# Binder recognition of a cupin type-2 domain protein

The target is a cupin type-2 domain-containing protein from Pseudomonadota.

Target sequence: MAESLSKSTASAGDAATDASPTKFSHVRPQDTAFVDQGLRDFFLYRDLGIAEATGGKLLVQLVKANQPPEQGTGWHRHEAQFHVVLMLKGWARFMYEDKETLVATGDCVHQRPGITHFLFDYSPDMEYLEIVGPADFGTVGVEGPCAVPAVTPWPADRDAA

Starting minibinder sequence: DEFANLSPEEKKEYLKEKKKEKLVKKVRKKKNKELKKLKKKIKANGNKYSEQEIQEKVQKVKDKVRAYAEKLGIEGPSKYIKFPIDNA

Folding the sequences together gives this model.
Amino acid sequence: MAESLSKSTASAGDAATDASPTKFSHVRPQDTAFVDQGLRDFFLYRDLGIAEATGGKLLVQLVKANQPPEQGTGWHRHEAQFHVVLMLKGWARFMYEDKETLVATGDCVHQRPGITHFLFDYSPDMEYLEIVGPADFGTVGVEGPCAVPAVTPWPADRDAA
Amino acid sequence: DEFANLSPEEKKEYLKEKKKEKLVKKVRKKKNKELKKLKKKIKANGNKYSEQEIQEKVQKVKDKVRAYAEKLGIEGPSKYIKFPIDNA
């Protein structure tokens, strides 16, 4: 029933998103690159131009592993209306509330608004597509409900011999 | 070719959008510079900040970049500017 869903988006959080232009865009692999724009070293990011094209309605980016997991992301929640992760390569282990979820290649996760989560472990070849609305969503660090499991050592880490 | 085929109204909107794109690019450069400083600070602290402390620092950067954007007269451009949070 699409009618009820379309009605609710016009009034809340509406200032820039309702007035912002939405444009056609086409981003090819050669138009962008994975870059080190994270706050820490564990991921690389590739912007796909959608936040600009939609005037901030959606952030769409690729995220890939750069360095082995150490502390992980920490416990947090997002102030987003919707948040989708589609795993393209490898896997990641998340805590969603007090439950561990393995997100493997081909899996699609909808991280509902306000879900407390922690990305704590991932494969060396991990790469996922991330879609978030709005693009300027907030994040709040929080205390988690439980301990986080141990990480999986990467095969290239030979220092532990 | 694309520009030449536009109506007068479409040409005006195209040029307005190109000007806005240039100003947003300046705001992105400011954001990237500030985030690079923050990343260095986090790393120099040996990654001992809690996620809460990190997100408070990110919010301060967001506020600074939004103020810069407003100074340039591009109301609402912060919605085009993503801030990395290192989590899904």

Every structure and binding outcome here comes from computation, and none has been measured.

## The second helix and the C-terminal loop

Once E51F and P84G are in the sequence, predicted affinity is lower. On the binder's second helix, Glu51 forms a salt bridge with the target's Arg40. Phenylalanine lies against target Thr73, His76, Thr139 and Gly141 but cannot pair with a charge. In the binder's C-terminal loop, Gly84 gives up proline's contact with target Gln37 and Gly38. Either loss could matter, and the starting design remains the parent sequence.

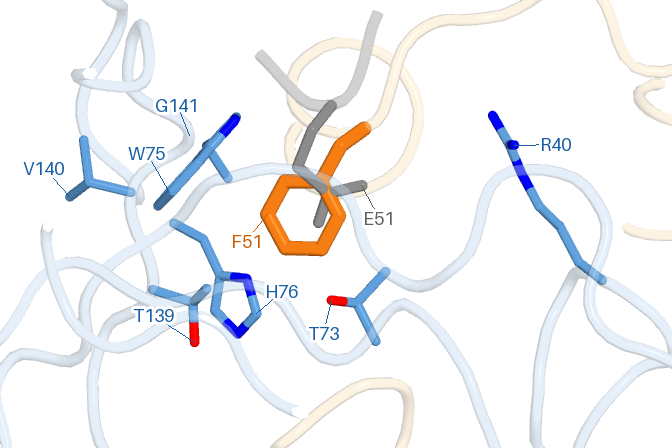
E51F near target Arg40, His76 and Thr139, with the old side chain gray, the new one orange and target residues blue. Here and below, any dashes link polar atoms that lie close in one sampled model; the text counts only contacts that most of the models share.

N47F, R66F and D86E likely make the binder much looser than the parent sequence. No reliable complex emerges, so only the original contacts are known. Binder Asn47 hydrogen-bonds through its backbone to target Gln71, and binder Arg66 pairs with target Asp136. Asp86, in the binder's loop, bonds to target Leu39, Arg40 and Tyr45, an arrangement that the longer glutamate may not fit.

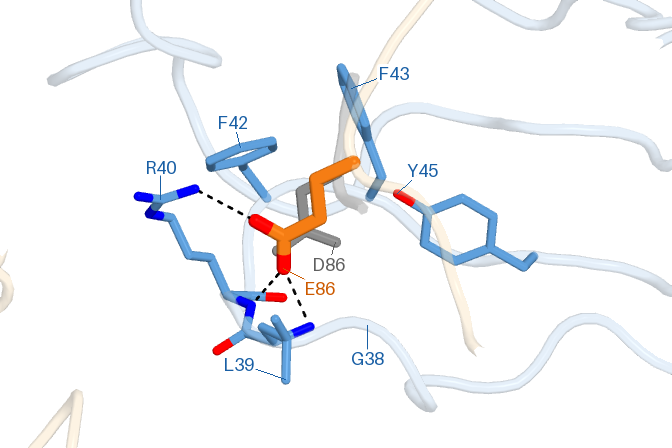
D86E beside target Leu39, Arg40, Phe42 and Tyr45.

The E17W, K62Y and P84T form of the binder is predicted to grip the target far less tightly, and its placement is uncertain. Binder Glu17 has no regular partner, while Pro84 rests on target Gln37 and Gly38. Lys62, on the binder's second helix, engages target Asp136 and the backbone of Phe137. Tyrosine removes the charge suited to that site, a plausible but unisolated cause.

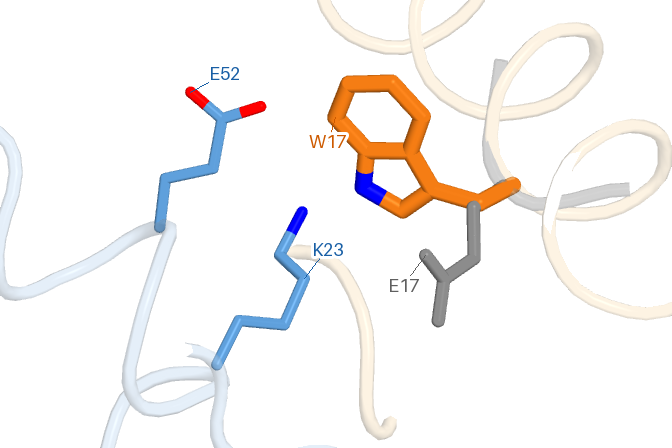
E17W, with the variant overlaid on the earlier pose, near target Lys23 and Glu52.

E21L, R28F and Q55L are expected to weaken the complex. On the binder's first helix, position 21 stays clear of the target, and Phe28 forfeits arginine's salt bridge to target Glu52. Binder Leu55 keeps glutamine's contact with target Thr139 and adds His76. The binder shifts, however, and its Lys39 and Lys62 lose their respective pairings with target Asp41 and Asp136. The added nonpolar contact apparently cannot compensate.

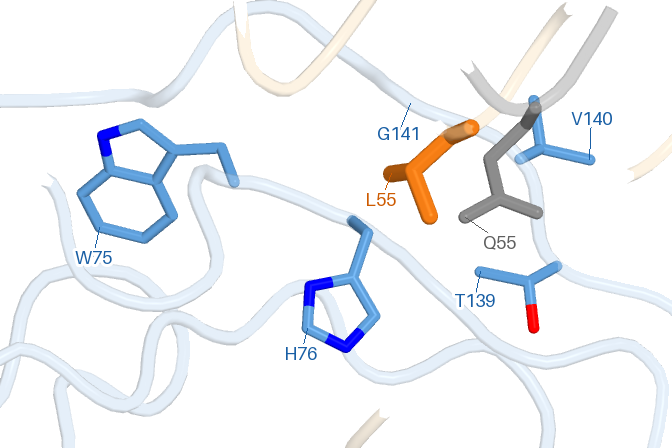
Q55L among target Trp75, His76, Thr139 and Gly141.

What N32Y, K82H and D86N do is boost predicted binding, and this variant becomes the parent sequence. Binder position 32 has no lasting contact before or after. In the binder's loop, Lys82 lies against target Asp47 and Leu59, whereas His82 meets Ala51, Ala135 and Asp136. Asn86 abandons aspartate's bonds around target Arg40 and Tyr45 for contact with Thr139. Those bonds are evidently dispensable here, though the gain cannot be assigned to one mutation.

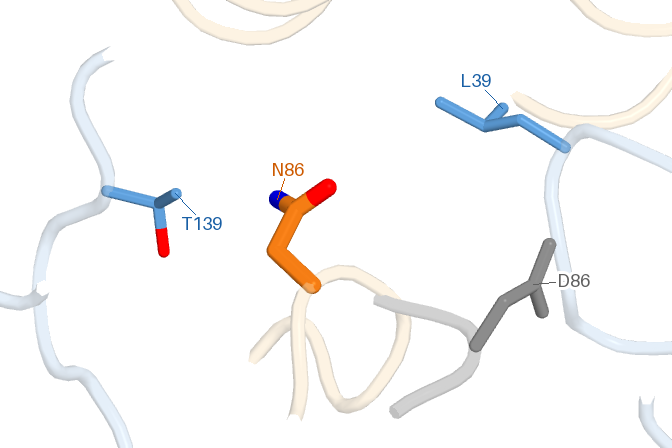
D86N, with the old binder overlaid on the new pose, near target Leu39 and Thr139.

## The first helix and the loop residues

Once L38F, K79I and F83W are in the sequence, predicted affinity falls sharply. Phe38, on the binder's first helix, touches target Leu39 just as leucine does. In the loop, Ile79 loses lysine's salt bridge to target Asp18, and Trp83 loses phenylalanine's faint contact with target Asp136. The binder moves and its His82 leaves target Ala135, so the added bulk may unsettle the loop.

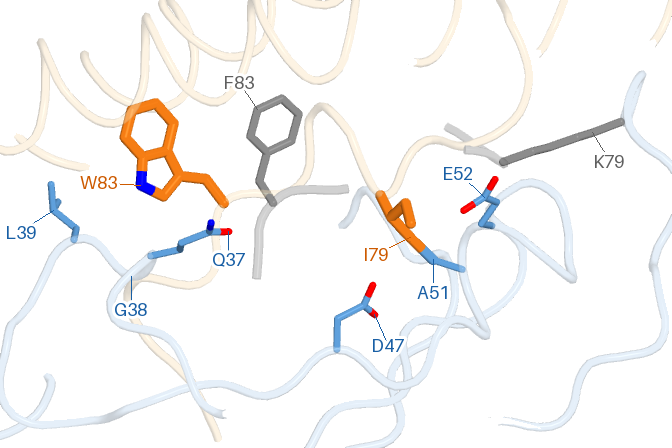
K79I and F83W, with the old binder overlaid on the new pose, near target Gln37, Leu39, Asp47 and Glu52.

K39W, K62T and H82D likely make a much looser binder, for which no dependable pose is found. In the parent sequence, binder Lys39 pairs with target Asp36 and Asp41, Lys62 bonds to the target's Phe137 backbone, and His82 lies against target Asp136. Removing two positive charges and adding a negative one probably suits these acidic surroundings poorly.

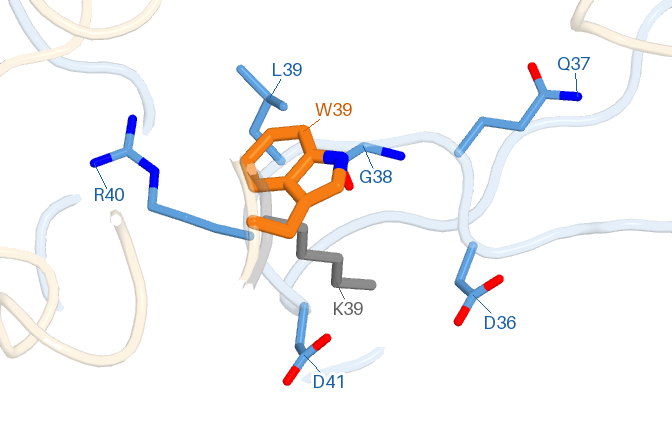
K39W, with the variant overlaid on the earlier pose, beside target Asp36, Leu39, Arg40 and Asp41.

The G76N and I85S form is predicted to grip the target more tightly, and both loop mutations are carried forward. Binder position 76 makes no persistent contact with either residue. Binder Ile85 leans on target Gly38 and Leu39, while the smaller Ser85 touches Phe137 and hydrogen-bonds through its backbone to Tyr45. Binder Ser78 also gains a hydrogen bond to target Asp136. A smaller side chain may let the loop settle where its polar groups find partners.

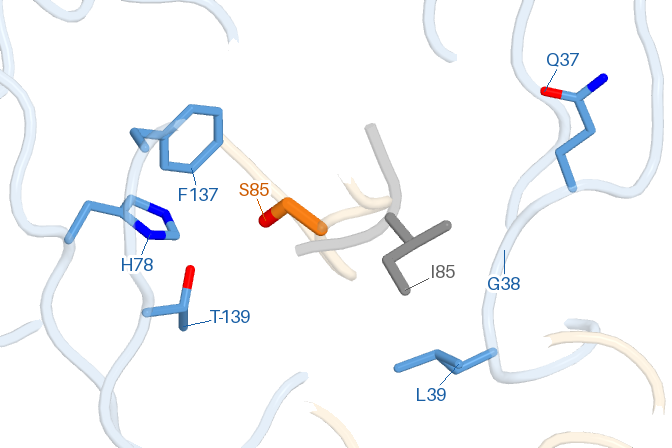
I85S near target Gly38, Leu39 and Phe137.

Q55F, E75D and H82N are expected to weaken the complex greatly. Binder Phe55 contacts target Thr139 as glutamine does, and binder position 75 remains unengaged. Asn82 retains target Leu59 and picks up Ala51, but loses histidine's contacts with Ala135 and Asp136. The pose shifts, perhaps because of the ring at 55 or the shorter reach at 82.

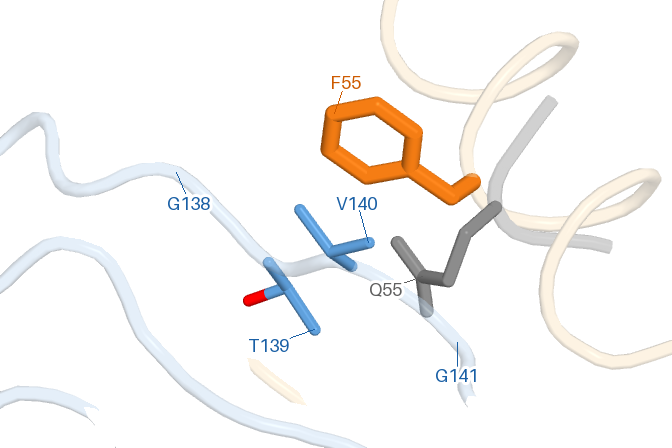
Q55F against target Thr139, Val140 and Gly141.

The predicted effect of K39R, E75V and F83M is to reduce binding markedly. Arg39, on the binder's first helix, preserves the salt bridge to target Asp36 but loses lysine's bonds to Asp41 and the Gly38 backbone. Binder Val75 and Met83 find no regular partners, and the loop's Ser78 and His82 release target Asp136. Positive charge alone may be insufficient at 39, since arginine's broad, flat tip bonds with a different geometry.

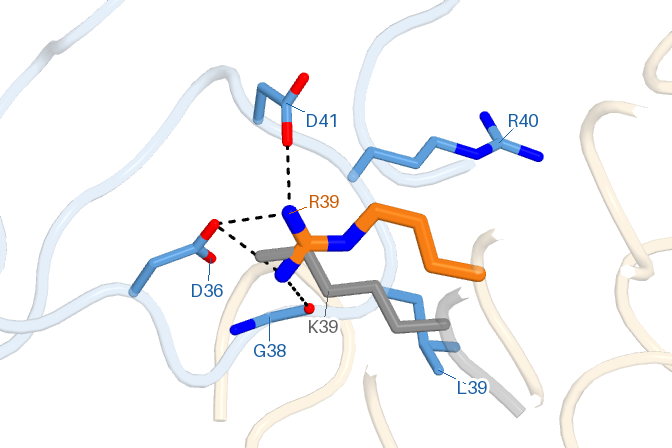
K39R beside target Asp36, Gly38 and Asp41.

## The terminal residues and the contacts around target Arg40

Once K39I, N87W and A88L are in the sequence, predicted affinity is far lower, and the complex cannot be modelled with confidence. Isoleucine removes the charge of binder Lys39. In the parent sequence, binder Asn87 hydrogen-bonds to target His76, and the terminal Ala88 bonds through its backbone to target Gln111, His117 and Tyr128. This tip appears closely enclosed, so larger side chains may not fit.

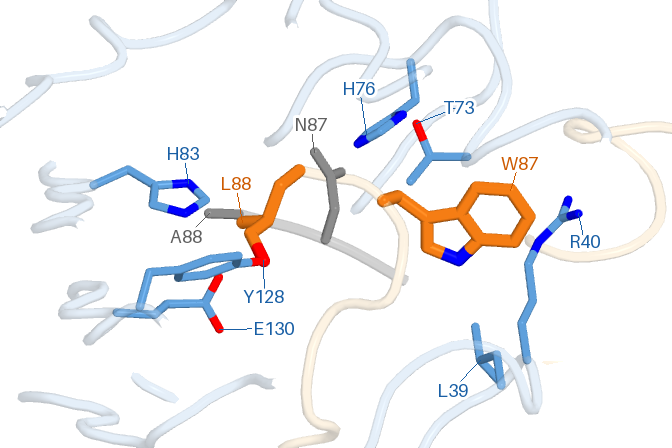
N87W and A88L among target Thr73, His76, His83 and Tyr128.

E51R and P84V likely leave the binder much looser than the parent sequence, again without a trustworthy pose. Binder Glu51 pairs with target Arg40, so reversing its charge would be expected to turn attraction into repulsion. Valine also replaces binder Pro84, which rests on target Leu39, and may alter the loop's shape.

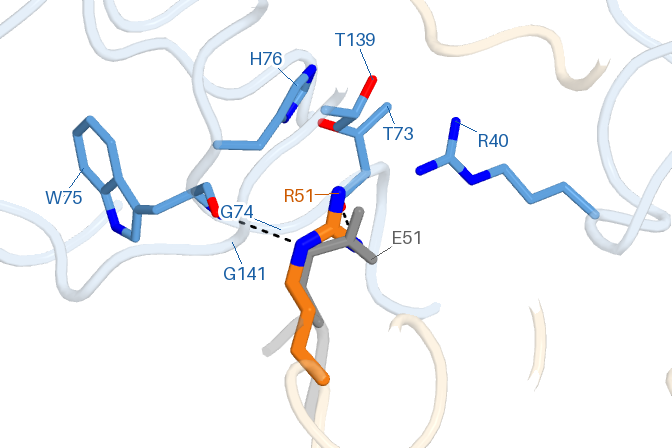
E51R near target Arg40, Gly74 and Gly141.

The D1S, K79A and P84G form is predicted to grip more tightly and becomes the parent sequence. Binder position 1 stays away from the target, and Gly84 exchanges proline's contact with target Leu39 for a graze of Phe137. Binder Ala79 trades lysine's hydrogen bond to target Ser20 for contact with Gly55 and a hydrogen bond between its own backbone and that of target Glu52.

The binder repositions, and its Tyr32 now hydrogen-bonds to target Asp36 and touches Gly38, although first-helix salt bridges to target Asp36, Asp41 and Glu52 are lost. Small loop residues may permit a closer backbone approach. P84G also appears in the first, unsuccessful variant, so it guarantees nothing by itself.

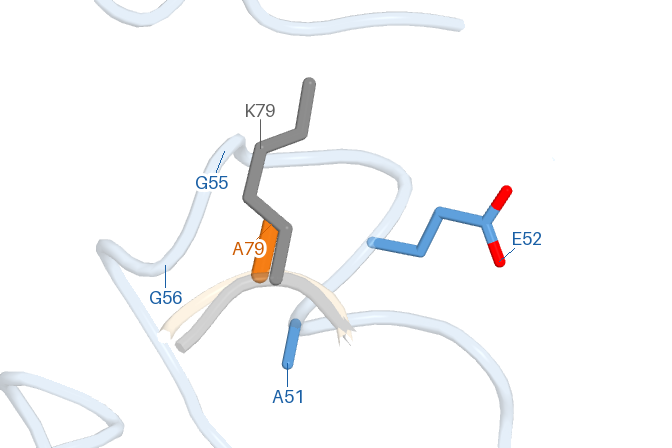
K79A, with the old binder overlaid on the new pose, beside target Ala51, Glu52 and Gly55.

K39L, E51K and Q52R are expected to weaken the complex substantially. Binder Leu39 still touches the target's Leu39 but cannot pair with Asp41. Binder Lys51 keeps contact with target Gly74 while losing Arg40 and Gly141, and binder Arg52 drops glutamine's light touch on Gly141. Losing charge pairs on both helices is a likely explanation.

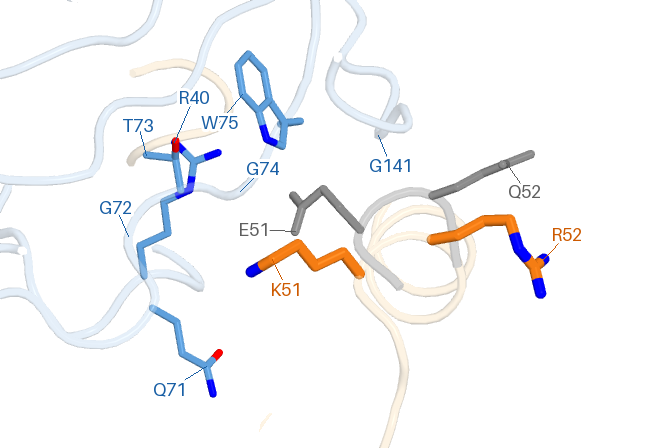
E51K and Q52R near target Arg40, Gly74 and Gly141.

What K31T and E51Q do is reduce predicted binding. Binder Lys31 only brushes target Gln37, and threonine loses that contact. Binder Gln51 preserves the packing on target Gly74 and Gly141 and hydrogen-bonds to the Thr73 backbone, but the Arg40 salt bridge disappears. Because glutamine closely matches glutamate in shape, this suggests that the charge matters, although K31T could contribute.

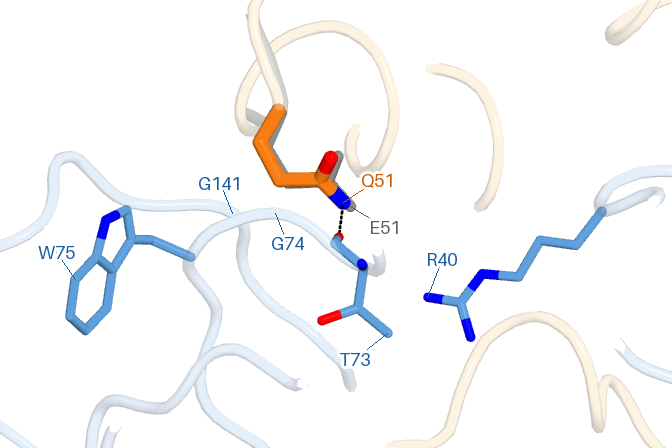
E51Q near target Arg40, Thr73, Gly74 and Gly141.

## The loop at position 82 and the first-helix face

Once N47I, R66M and H82Y are in the sequence, predicted affinity is lower. Binder Ile47 makes fuller contact with target Gln71, but Met66 cannot sustain arginine's salt bridge to target Asp136. Binder Tyr82 leaves target Leu59, bonds to the Ala51 backbone and reaches Gly56, Ala135 and Asp136. The pose shifts and binder Tyr32 parts from target Asp36, so the local gains seem to carry a cost elsewhere.

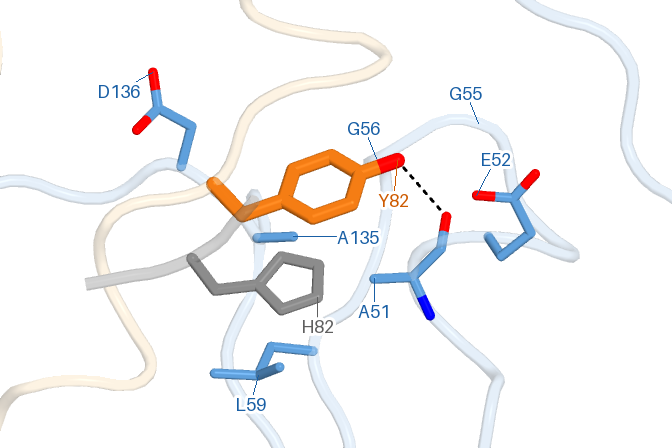
H82Y among target Ala51, Gly56, Leu59, Ala135 and Asp136.

L35I, K36R and L38F, all on the first helix, likely make the binder looser than the parent sequence. Ile35 keeps target Leu39 but loses Gly38, Arg36 loses lysine's contact with that same glycine, and Phe38 stays on target Leu39. Binder Tyr32 also disengages from target Asp36 and Gly38. Even conservative changes in shape may disturb a helix lying so close to the target's backbone.

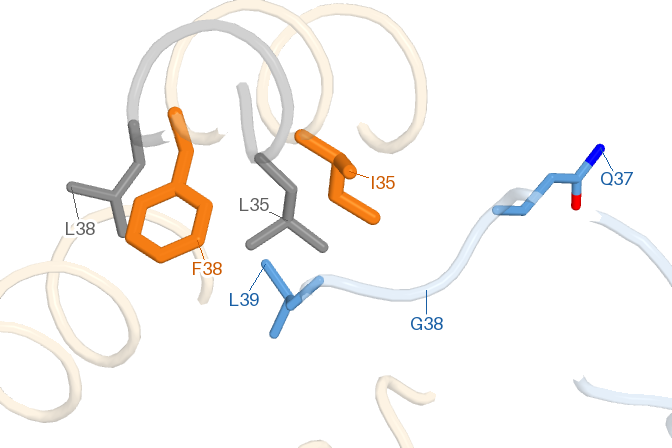
L35I and L38F against target Gln37, Gly38 and Leu39.

## The interface as a whole

The best design carries D1S, N32Y, G76N, K79A, K82H, P84G, I85S and D86N. Its interface is modelled with confidence, and it is predicted to bind far better than the starting design.

Final sequence: SEFANLSPEEKKEYLKEKKKEKLVKKVRKKKYKELKKLKKKIKANGNKYSEQEIQEKVQKVKDKVRAYAEKLGIENPSAYIHFGSNNA

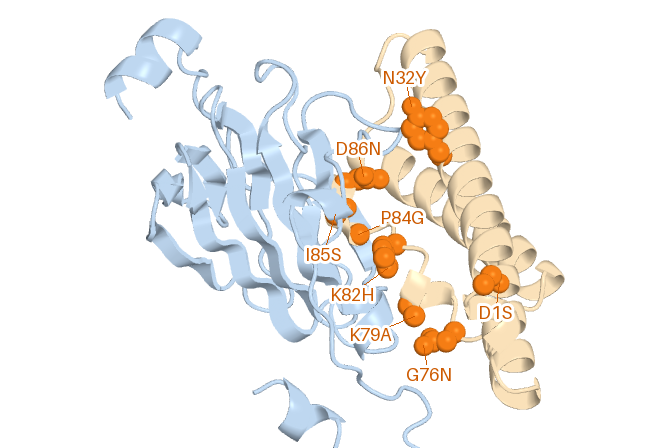
The final complex, with the target pale blue, the binder pale orange and side chains that differ from the start as orange spheres.

The predictions favor helices whose charges complement the target's: binder Lys39 against Asp41, Glu51 against Arg40, and Lys62 and Arg66 against Asp136. Binder Tyr32, Leu35, Lys36 and Leu38 cover the target loop from Asp36 to Leu39 with a hydrogen bond and close packing, while binder Gln55 lies along target Thr139 to Gly141.

In the binder's C-terminal loop, they favor histidine at 82, against target Ala51 and Leu59, and small or compact polar residues elsewhere. Binder Ala79, Ser85, Asn87 and Ala88 make backbone hydrogen bonds to target Glu52, Tyr45, His76 and Tyr128, respectively.

Since mutations are always tested together, these preferences remain inferences. The predictions argue against replacing binder Lys39, neutralizing or reversing Glu51, removing the positive charge at 62 or 66, and putting bulky hydrophobic residues at 55, 79, 87 or 88.